# Fitting a minibinder to limonene-1,2-epoxide hydrolase

A proline in a helix of limonene-1,2-epoxide hydrolase, from Streptosporangiales, offered its nonpolar ring to both helices of a 63-residue minibinder. All structures and binding effects described here were predicted by computation, and none was measured.

Target sequence: MKGEVRAKEQDHDHHRPRAVVIRYVEAVRDGDADVIYDSFAADATWHYPGDLPISKTWHGRDAIVDDFLGGMGPILVPGSMTIELVGTIAEGDRVVAEWTSKADTVFGTVYDNRCIGVFTVRDGKITSVVEYSDTRHVAAALFPGHGAPVLARTVQAP

Starting binder: SKERKERRKEARLRMLLELYEWYLKYSDDDDDDDQAEELFEKILENFEKIDAKDDDDDFIFFI

Computed backbone of the complex, before any changes:
């Protein structure tokens, strides 16, 4: 039993990079754009998986925050977005974060995904992210024309 | 800030146009399929609502 649970532990190697990533995810959850922007190094990268319109390596803090994270809004119903941090695993400068993302879309679909990112943190800033998620679900929910049912296309051939 | 908010609006416009072109590419697939145009119309309607009423809100979301 930790009677001094409120006592601060200074776990410098693991806690600092982990704390940076947790603060970032919480800022996204809360819509704190200034903290989101300040979480990244100027030349940071974010790799998004799959073969979708957003599936690429985004180069630079402005592209990550403004183009990637900020560019998807027109697909989503305002006020329907939720983020939950599930947990983190940290070693040195590397942090694996797991989160869930949910939103309603203007297409009437529901986005509900479980994601991980491998974050690298240097000098208190995120320098790279490699994301993994269920990209089939992303296609079906967020890009329904791209992820159109394969059956519908094959049935309509000749 | 105001400058960053304008960048995000421009990014949303750029993404909208890229999605439209992407959807049109599929609609040219030898079928008279208007699905891509219908999806684009829904996105555009929502973009116009967001753009018209939001001064401070940005759509930053973690996919």

Around that proline, P74, the binder's first helix met target D66, D67 and F143, and its second met V106 and F107. Its hydrophobic tail, residues 59 to 63, reached toward target W46 and W99. Each round tested replacements against the reference, the best design so far, and only improvements were carried forward.

## The helical faces and the tail

In round 1, L19E + D31Q rendered the binder less potent in the prediction. Binder L19 had rested against target I75 and F143, whereas D31 had no stable partner. The variant could not be placed reliably. A charge beside that nonpolar patch was a plausible cause, although neither replacement was tested alone.

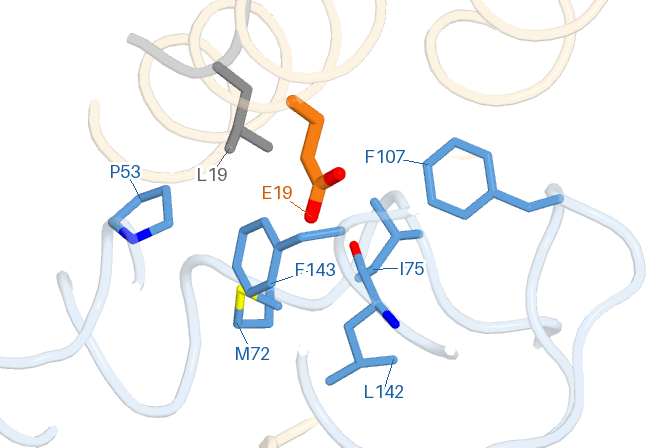
L19E near target I75 and F143, with the old side chain gray, the new one orange and target residues blue. Dashes in these pictures mark polar contacts in a single prediction; the text counts only contacts that most of the models share.

With W22S + I60G in round 2, the reference was expected to be matched. Serine exchanged tryptophan's packing on target G145 and H146 for a hydrogen bond to H146. Glycine surrendered most contact with target A33, I36 and L69, but binder F61 took over that surface, perhaps compensating.

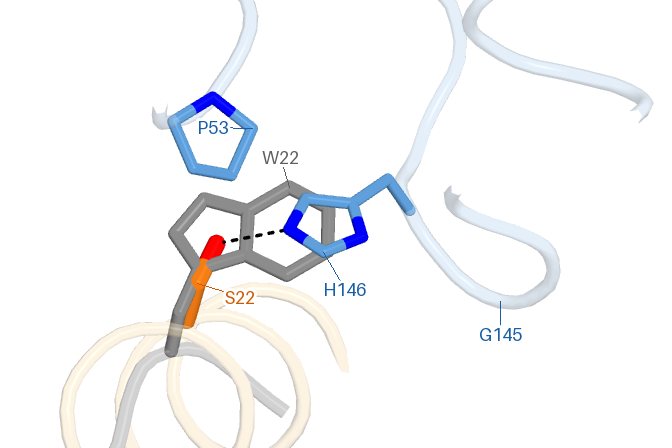
W22S beside target P53, G145 and H146.

Introducing I60V in round 3 left predicted affinity unchanged. The pose shifted, and the smaller valine met target G73 and L76 instead of A33, I36 and L69. Binder F61 again picked up target I36, suggesting an adaptable tail.

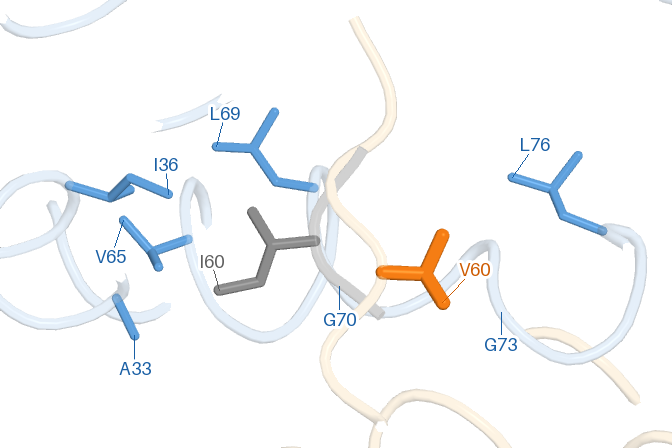
I60V among target A33, I36, L69, G73 and L76.

In round 4, M15R + F47L made the modelled binder neither more nor less potent. Methionine had only grazed target I54 and G71; arginine lay against G71 and hydrogen-bonded to the D67 backbone. Leucine preserved phenylalanine's contact with target P74, so an aromatic ring seemed dispensable there.

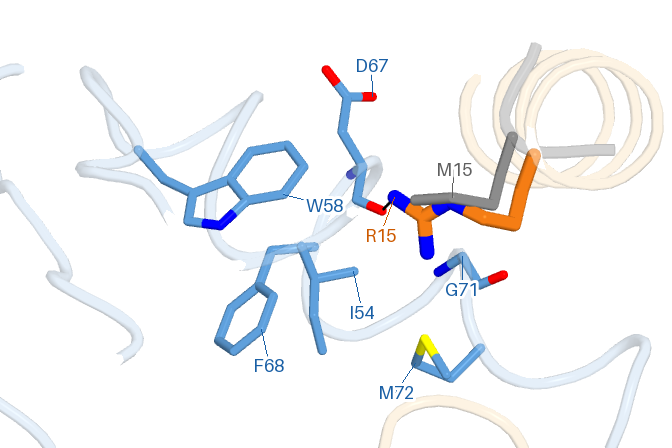
M15R near target I54, D67 and G71.

Round 5 tested F59Y, which was predicted to equal the reference. Phenylalanine had covered target G73, P78 and M81, while the more polar tyrosine merely brushed M81. Binder I60 moved onto M81, possibly offsetting the loss.

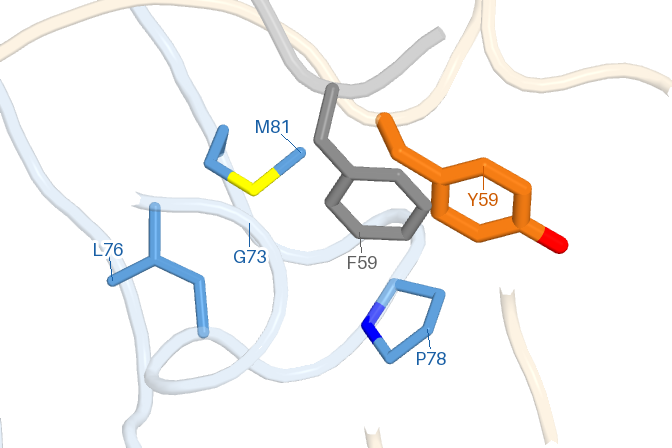
F59Y beside target G73, P78 and M81.

Introducing F62Y in round 6 did not alter computed affinity. Tyrosine lost target V25 but kept the pocket formed by Y24, V28, W46, I83 and W99, and its backbone still bonded to S101. This largely nonpolar pocket apparently tolerated a hydroxyl without rewarding it.

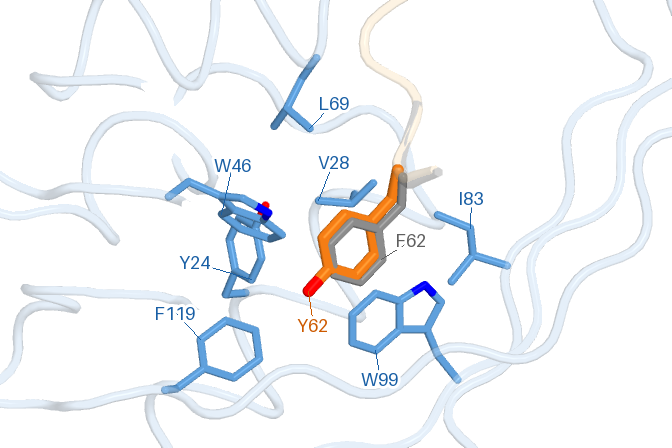
F62Y among target Y24, V28, W46, I83 and W99.

## The edges of the helical interface

In round 7, R4A + L19A + L39Y left predicted potency where it was. Binder A4 lost the salt bridge to target D66, A19 kept target F143 but not I75, and Y39 retained target F107 and P144. New contacts, including a hydrogen bond from binder R8 to target Y37, may have balanced the losses.

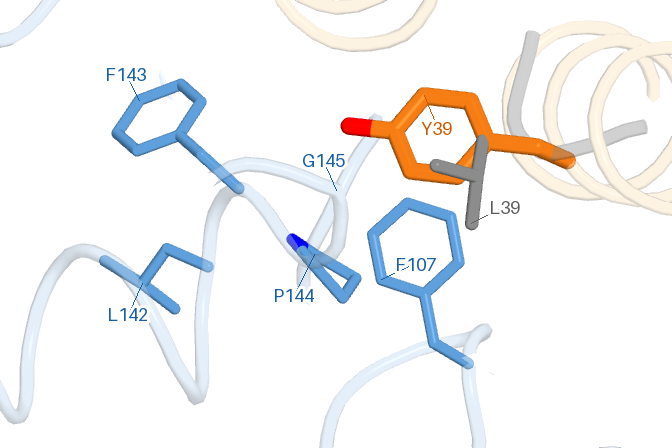
L39Y near target F107 and P144.

With S1T in round 8, the variant was expected to bind as well as the reference. Neither small hydroxyl side chain engaged the target steadily from the binder's amino terminus.

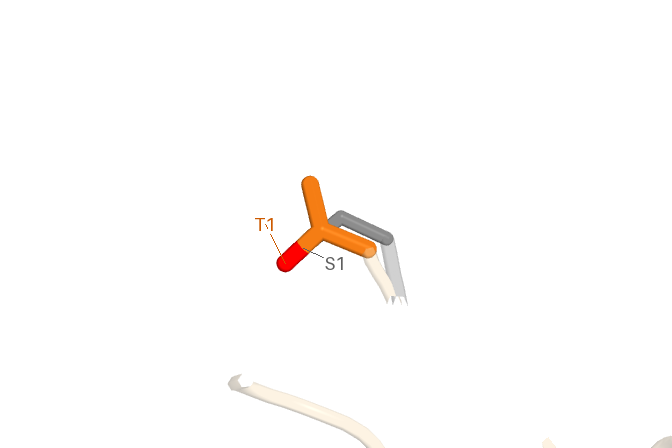
S1T, with no target residue near enough to draw.

Introducing Q35K in round 9 left modelled affinity unchanged. This position on the second helix had no lasting target contact before or after, so the added charge apparently found no partner.

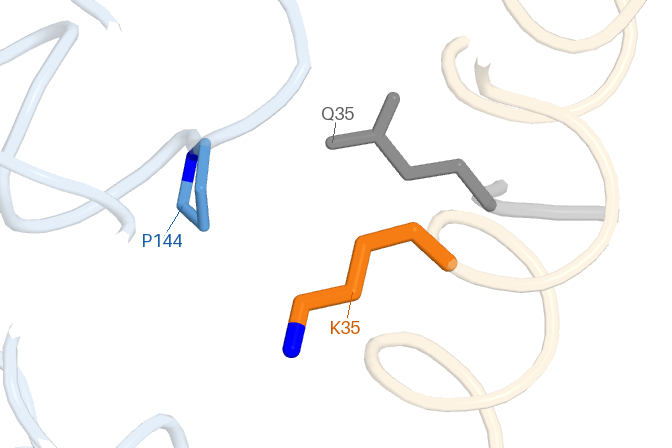
Q35K with target P144.

In round 10, M15H + K42I + N46H rendered the binder less potent by prediction, and its placement became uncertain. Binder M15 had made only glancing contact, K42 had leaned on target V106 and F107, and N46 had hydrogen-bonded to the backbone of target P74 and L76. A histidine ring might not reproduce that amide's geometry, but the effects could not be separated.

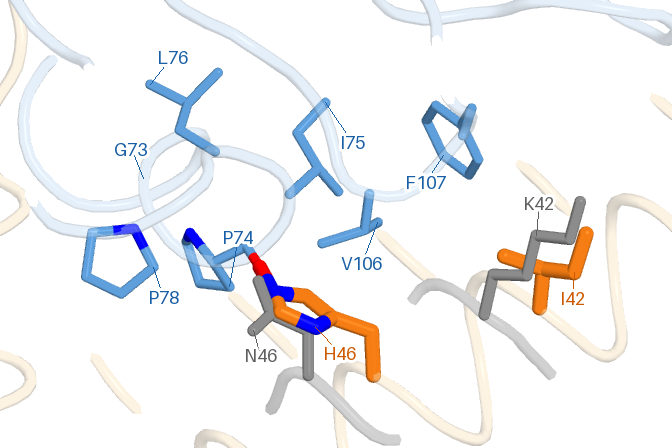
N46H + K42I near target P74, L76, V106 and F107.

Round 11 tested K42L, and the reference was matched in predicted binding. Leucine met target V106 and F107 as lysine had, suggesting that this patch used the side chain's hydrocarbon portion more than its charge.

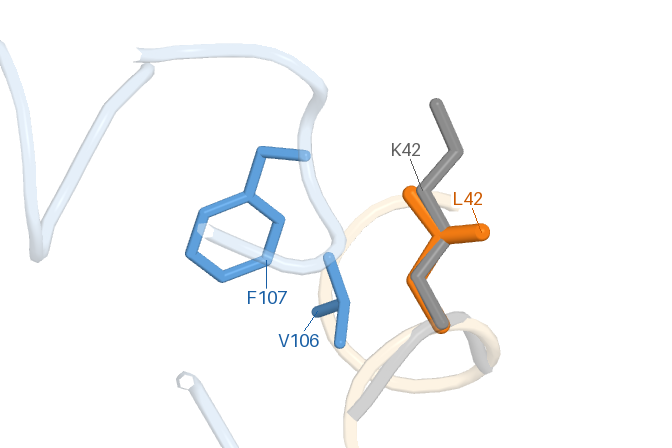
K42L beside target V106 and F107.

Introducing W22Y + Y26N in round 12 had no clear effect on computed affinity. The ring at binder position 22 moved from target G145 and H146 to P53, perhaps an even trade. Position 26 only skimmed target H146 with either side chain.

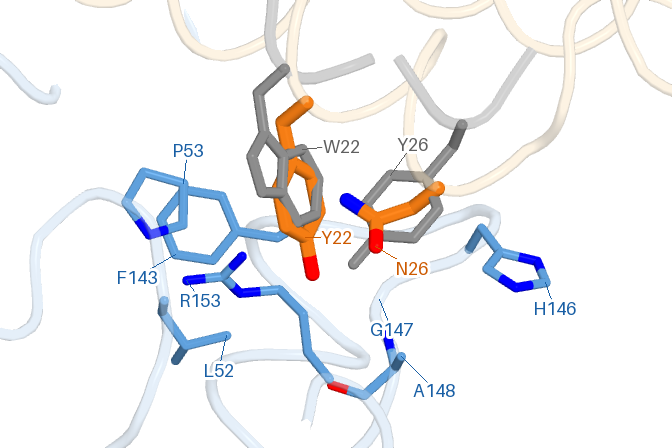
W22Y + Y26N near target L52, P53 and H146.

## The aromatic residues of the tail

In round 13, F59T rendered the binder no more and no less potent in the model. The small threonine left target G73, P78 and M81 and scarcely reached G70. As the pose shifted, binder I60 took up target G73; the ring at position 59 seemed inessential.

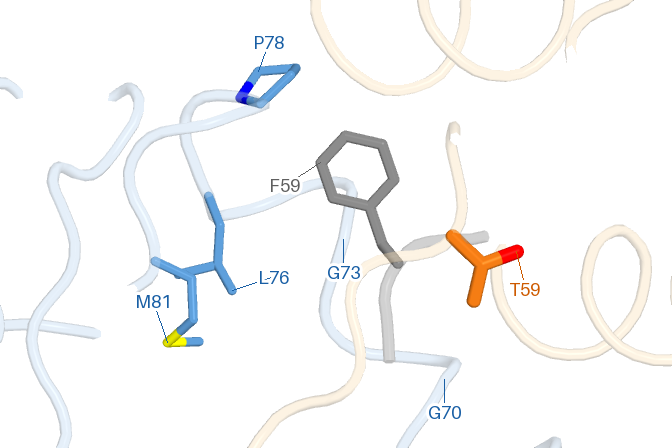
F59T near target G70, G73, P78 and M81.

With F61W in round 14, the reference was outperformed in predicted binding, and the variant took its place. Phenylalanine had contacted target L76, M81, I83, S101, A103 and Y111, with a backbone hydrogen bond to L69. Tryptophan settled on a different surface: target G31, A33, I36, V65, L69 and G70. Its broad indole probably suited this stretch of small and aliphatic residues. Binder F59 lost contacts as well, so the gain from this single replacement may have involved a wider rearrangement of the tail.

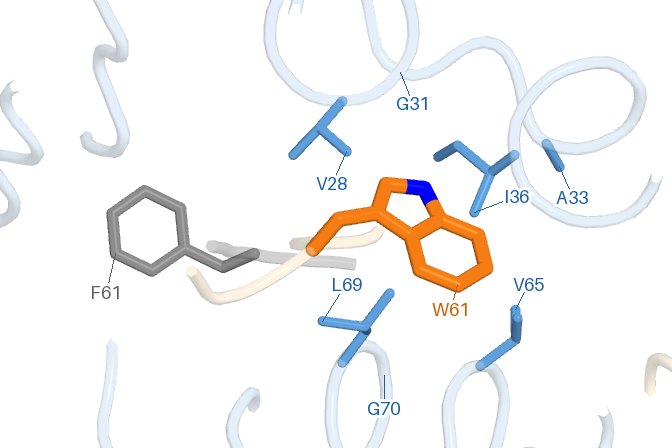
F61W among target G31, A33, I36, V65, L69 and G70.

## The acidic patch and the proline

Introducing R4W + R7K + F59H in round 15 left expected affinity unchanged. Binder W4 lay against target Y37 as arginine had, K7 kept the salt bridge to target D66 and added D62, and the previously detached position 59 just reached target G70. The extra bridge brought no evident benefit, perhaps because water competes for exposed charges.

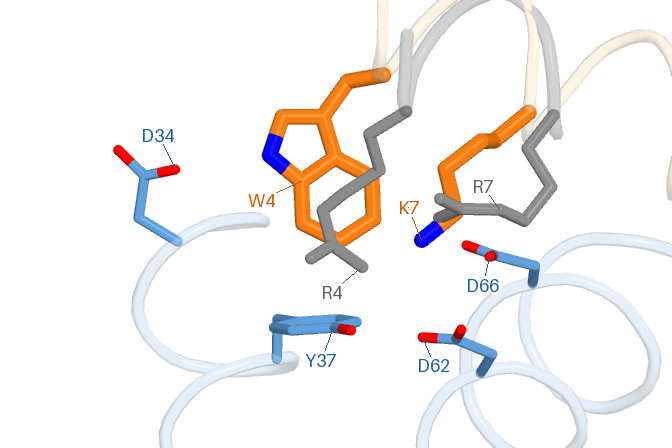
R7K + R4W near target Y37, D62 and D66.

In round 16, R4H + I43M rendered the binder more potent in the prediction, and both entered the reference. Histidine kept target Y37 and added packing and a hydrogen bond to D66. Methionine retained target P74 and F107 but lost I75, while the salt bridge from binder R7 moved from target D66 to D62. The new hydrogen bond offered a possible explanation, though neither replacement was isolated.

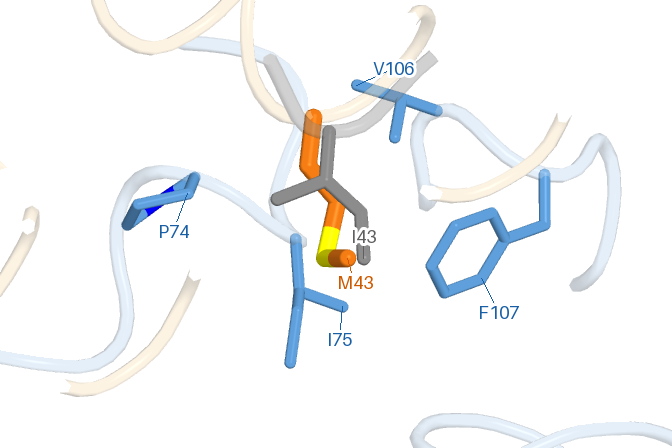
I43M beside target P74, I75 and F107.

## The aromatic pocket and the first helix

With L19V + I63Q in round 17, the variant was predicted to surpass the reference, and so replaced it. Valine kept target I75 and F143 while losing P53. Binder I63 had by then occupied the pocket originally held by F62, touching target V28, W46, I83 and W99. Glutamine stayed there, giving up I83 but packing against and hydrogen-bonding to target Y24; its backbone bonded to W99 as well as S101. An amide may have satisfied polar groups among these rings, although V19 could have shared the credit.

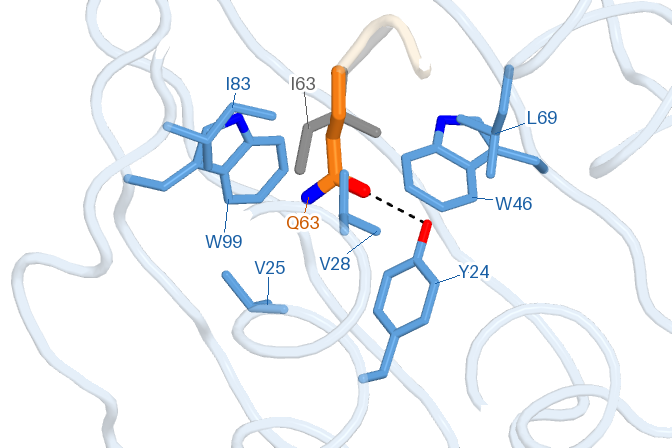
I63Q among target Y24, V28, W46 and W99.

Introducing R14K + Y23S + W61R in round 18 left predicted affinity about the same. Binder K14 lost the salt bridge to target D67, and S23 lost target P144 and G145. R61 covered less of tryptophan's surface but hydrogen-bonded to the backbone of target V28 and R29. Those bonds, and a backbone bond between binder D56 and target A33, may have compensated.

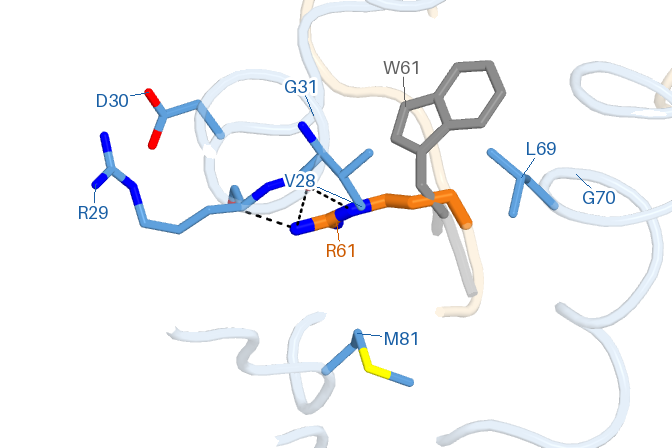
W61R near target V28, R29, G31 and L69.

In round 19, R12Q + Y23F + Q35I made the modelled binder more potent, and all were kept. Binder Q12 retained target G71 and P74 and added a hydrogen bond to the G70 backbone. F23, lacking tyrosine's hydroxyl, reached target F107 and F143 as well as P144 and G145. Position 35 remained out of steady contact, which made the new bond and aromatic packing the likelier contributors, without proving either.

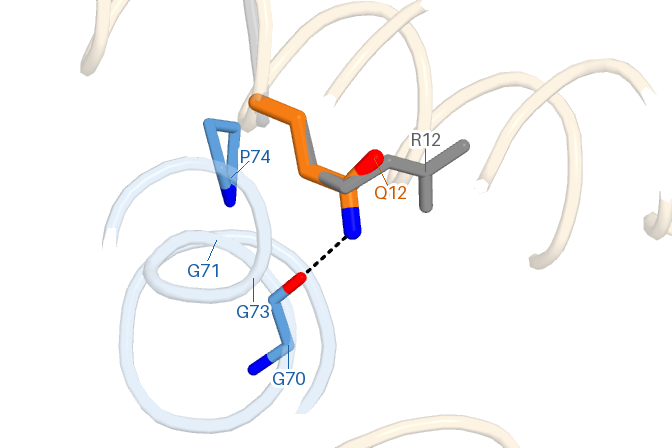
R12Q beside target G70, G71 and P74.

## What the target asks of a binder

The best design came from round 19 and carried R4H + R12Q + L19V + Y23F + Q35I + I43M + F61W + I63Q. It was predicted to bind far better than the starting design, with a confidently modelled interface.

Final binder: SKEHKERRKEAQLRMLLEVYEWFLKYSDDDDDDDIAEELFEKMLENFEKIDAKDDDDDFIWFQ

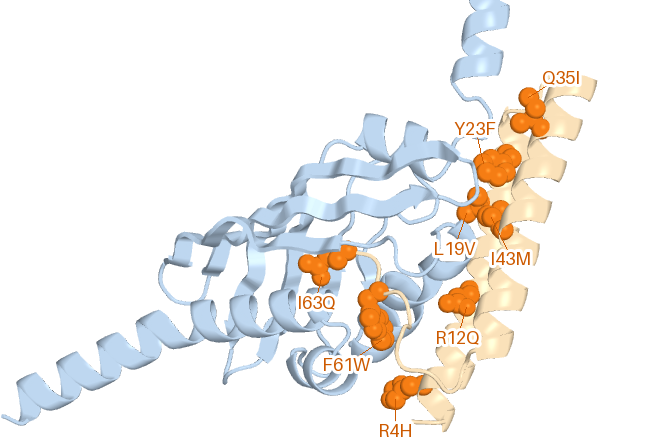
The final complex, with the target pale blue, the binder pale orange and side chains differing from the start as orange spheres.

The predictions favored a tail that combined broad packing with a polar tip. Binder W61, the only improvement isolated, covered the surface around target I36 and L69. Binder F62 sat among target Y48, F68, M72 and Y111, while binder Q63 supplied hydrogen bonds in the pocket lined by target Y24, W46 and W99.

On the helices, they favored nonpolar side chains at binder positions 19, 23 and 43, facing target P74, I75, F107 and F143. Binder H4, R7 and R8 offered hydrogen bonds or positive charge to the acidic patch around target D66, and the amides of binder Q12 and N46 bonded to the backbone near target P74.

Binder positions 1 and 59 offered little predicted gain with the residues tried. The combinations to avoid were those that included an acid at position 19 or disturbed N46 together with positions 15 and 42, although in neither case was a single replacement shown to be responsible.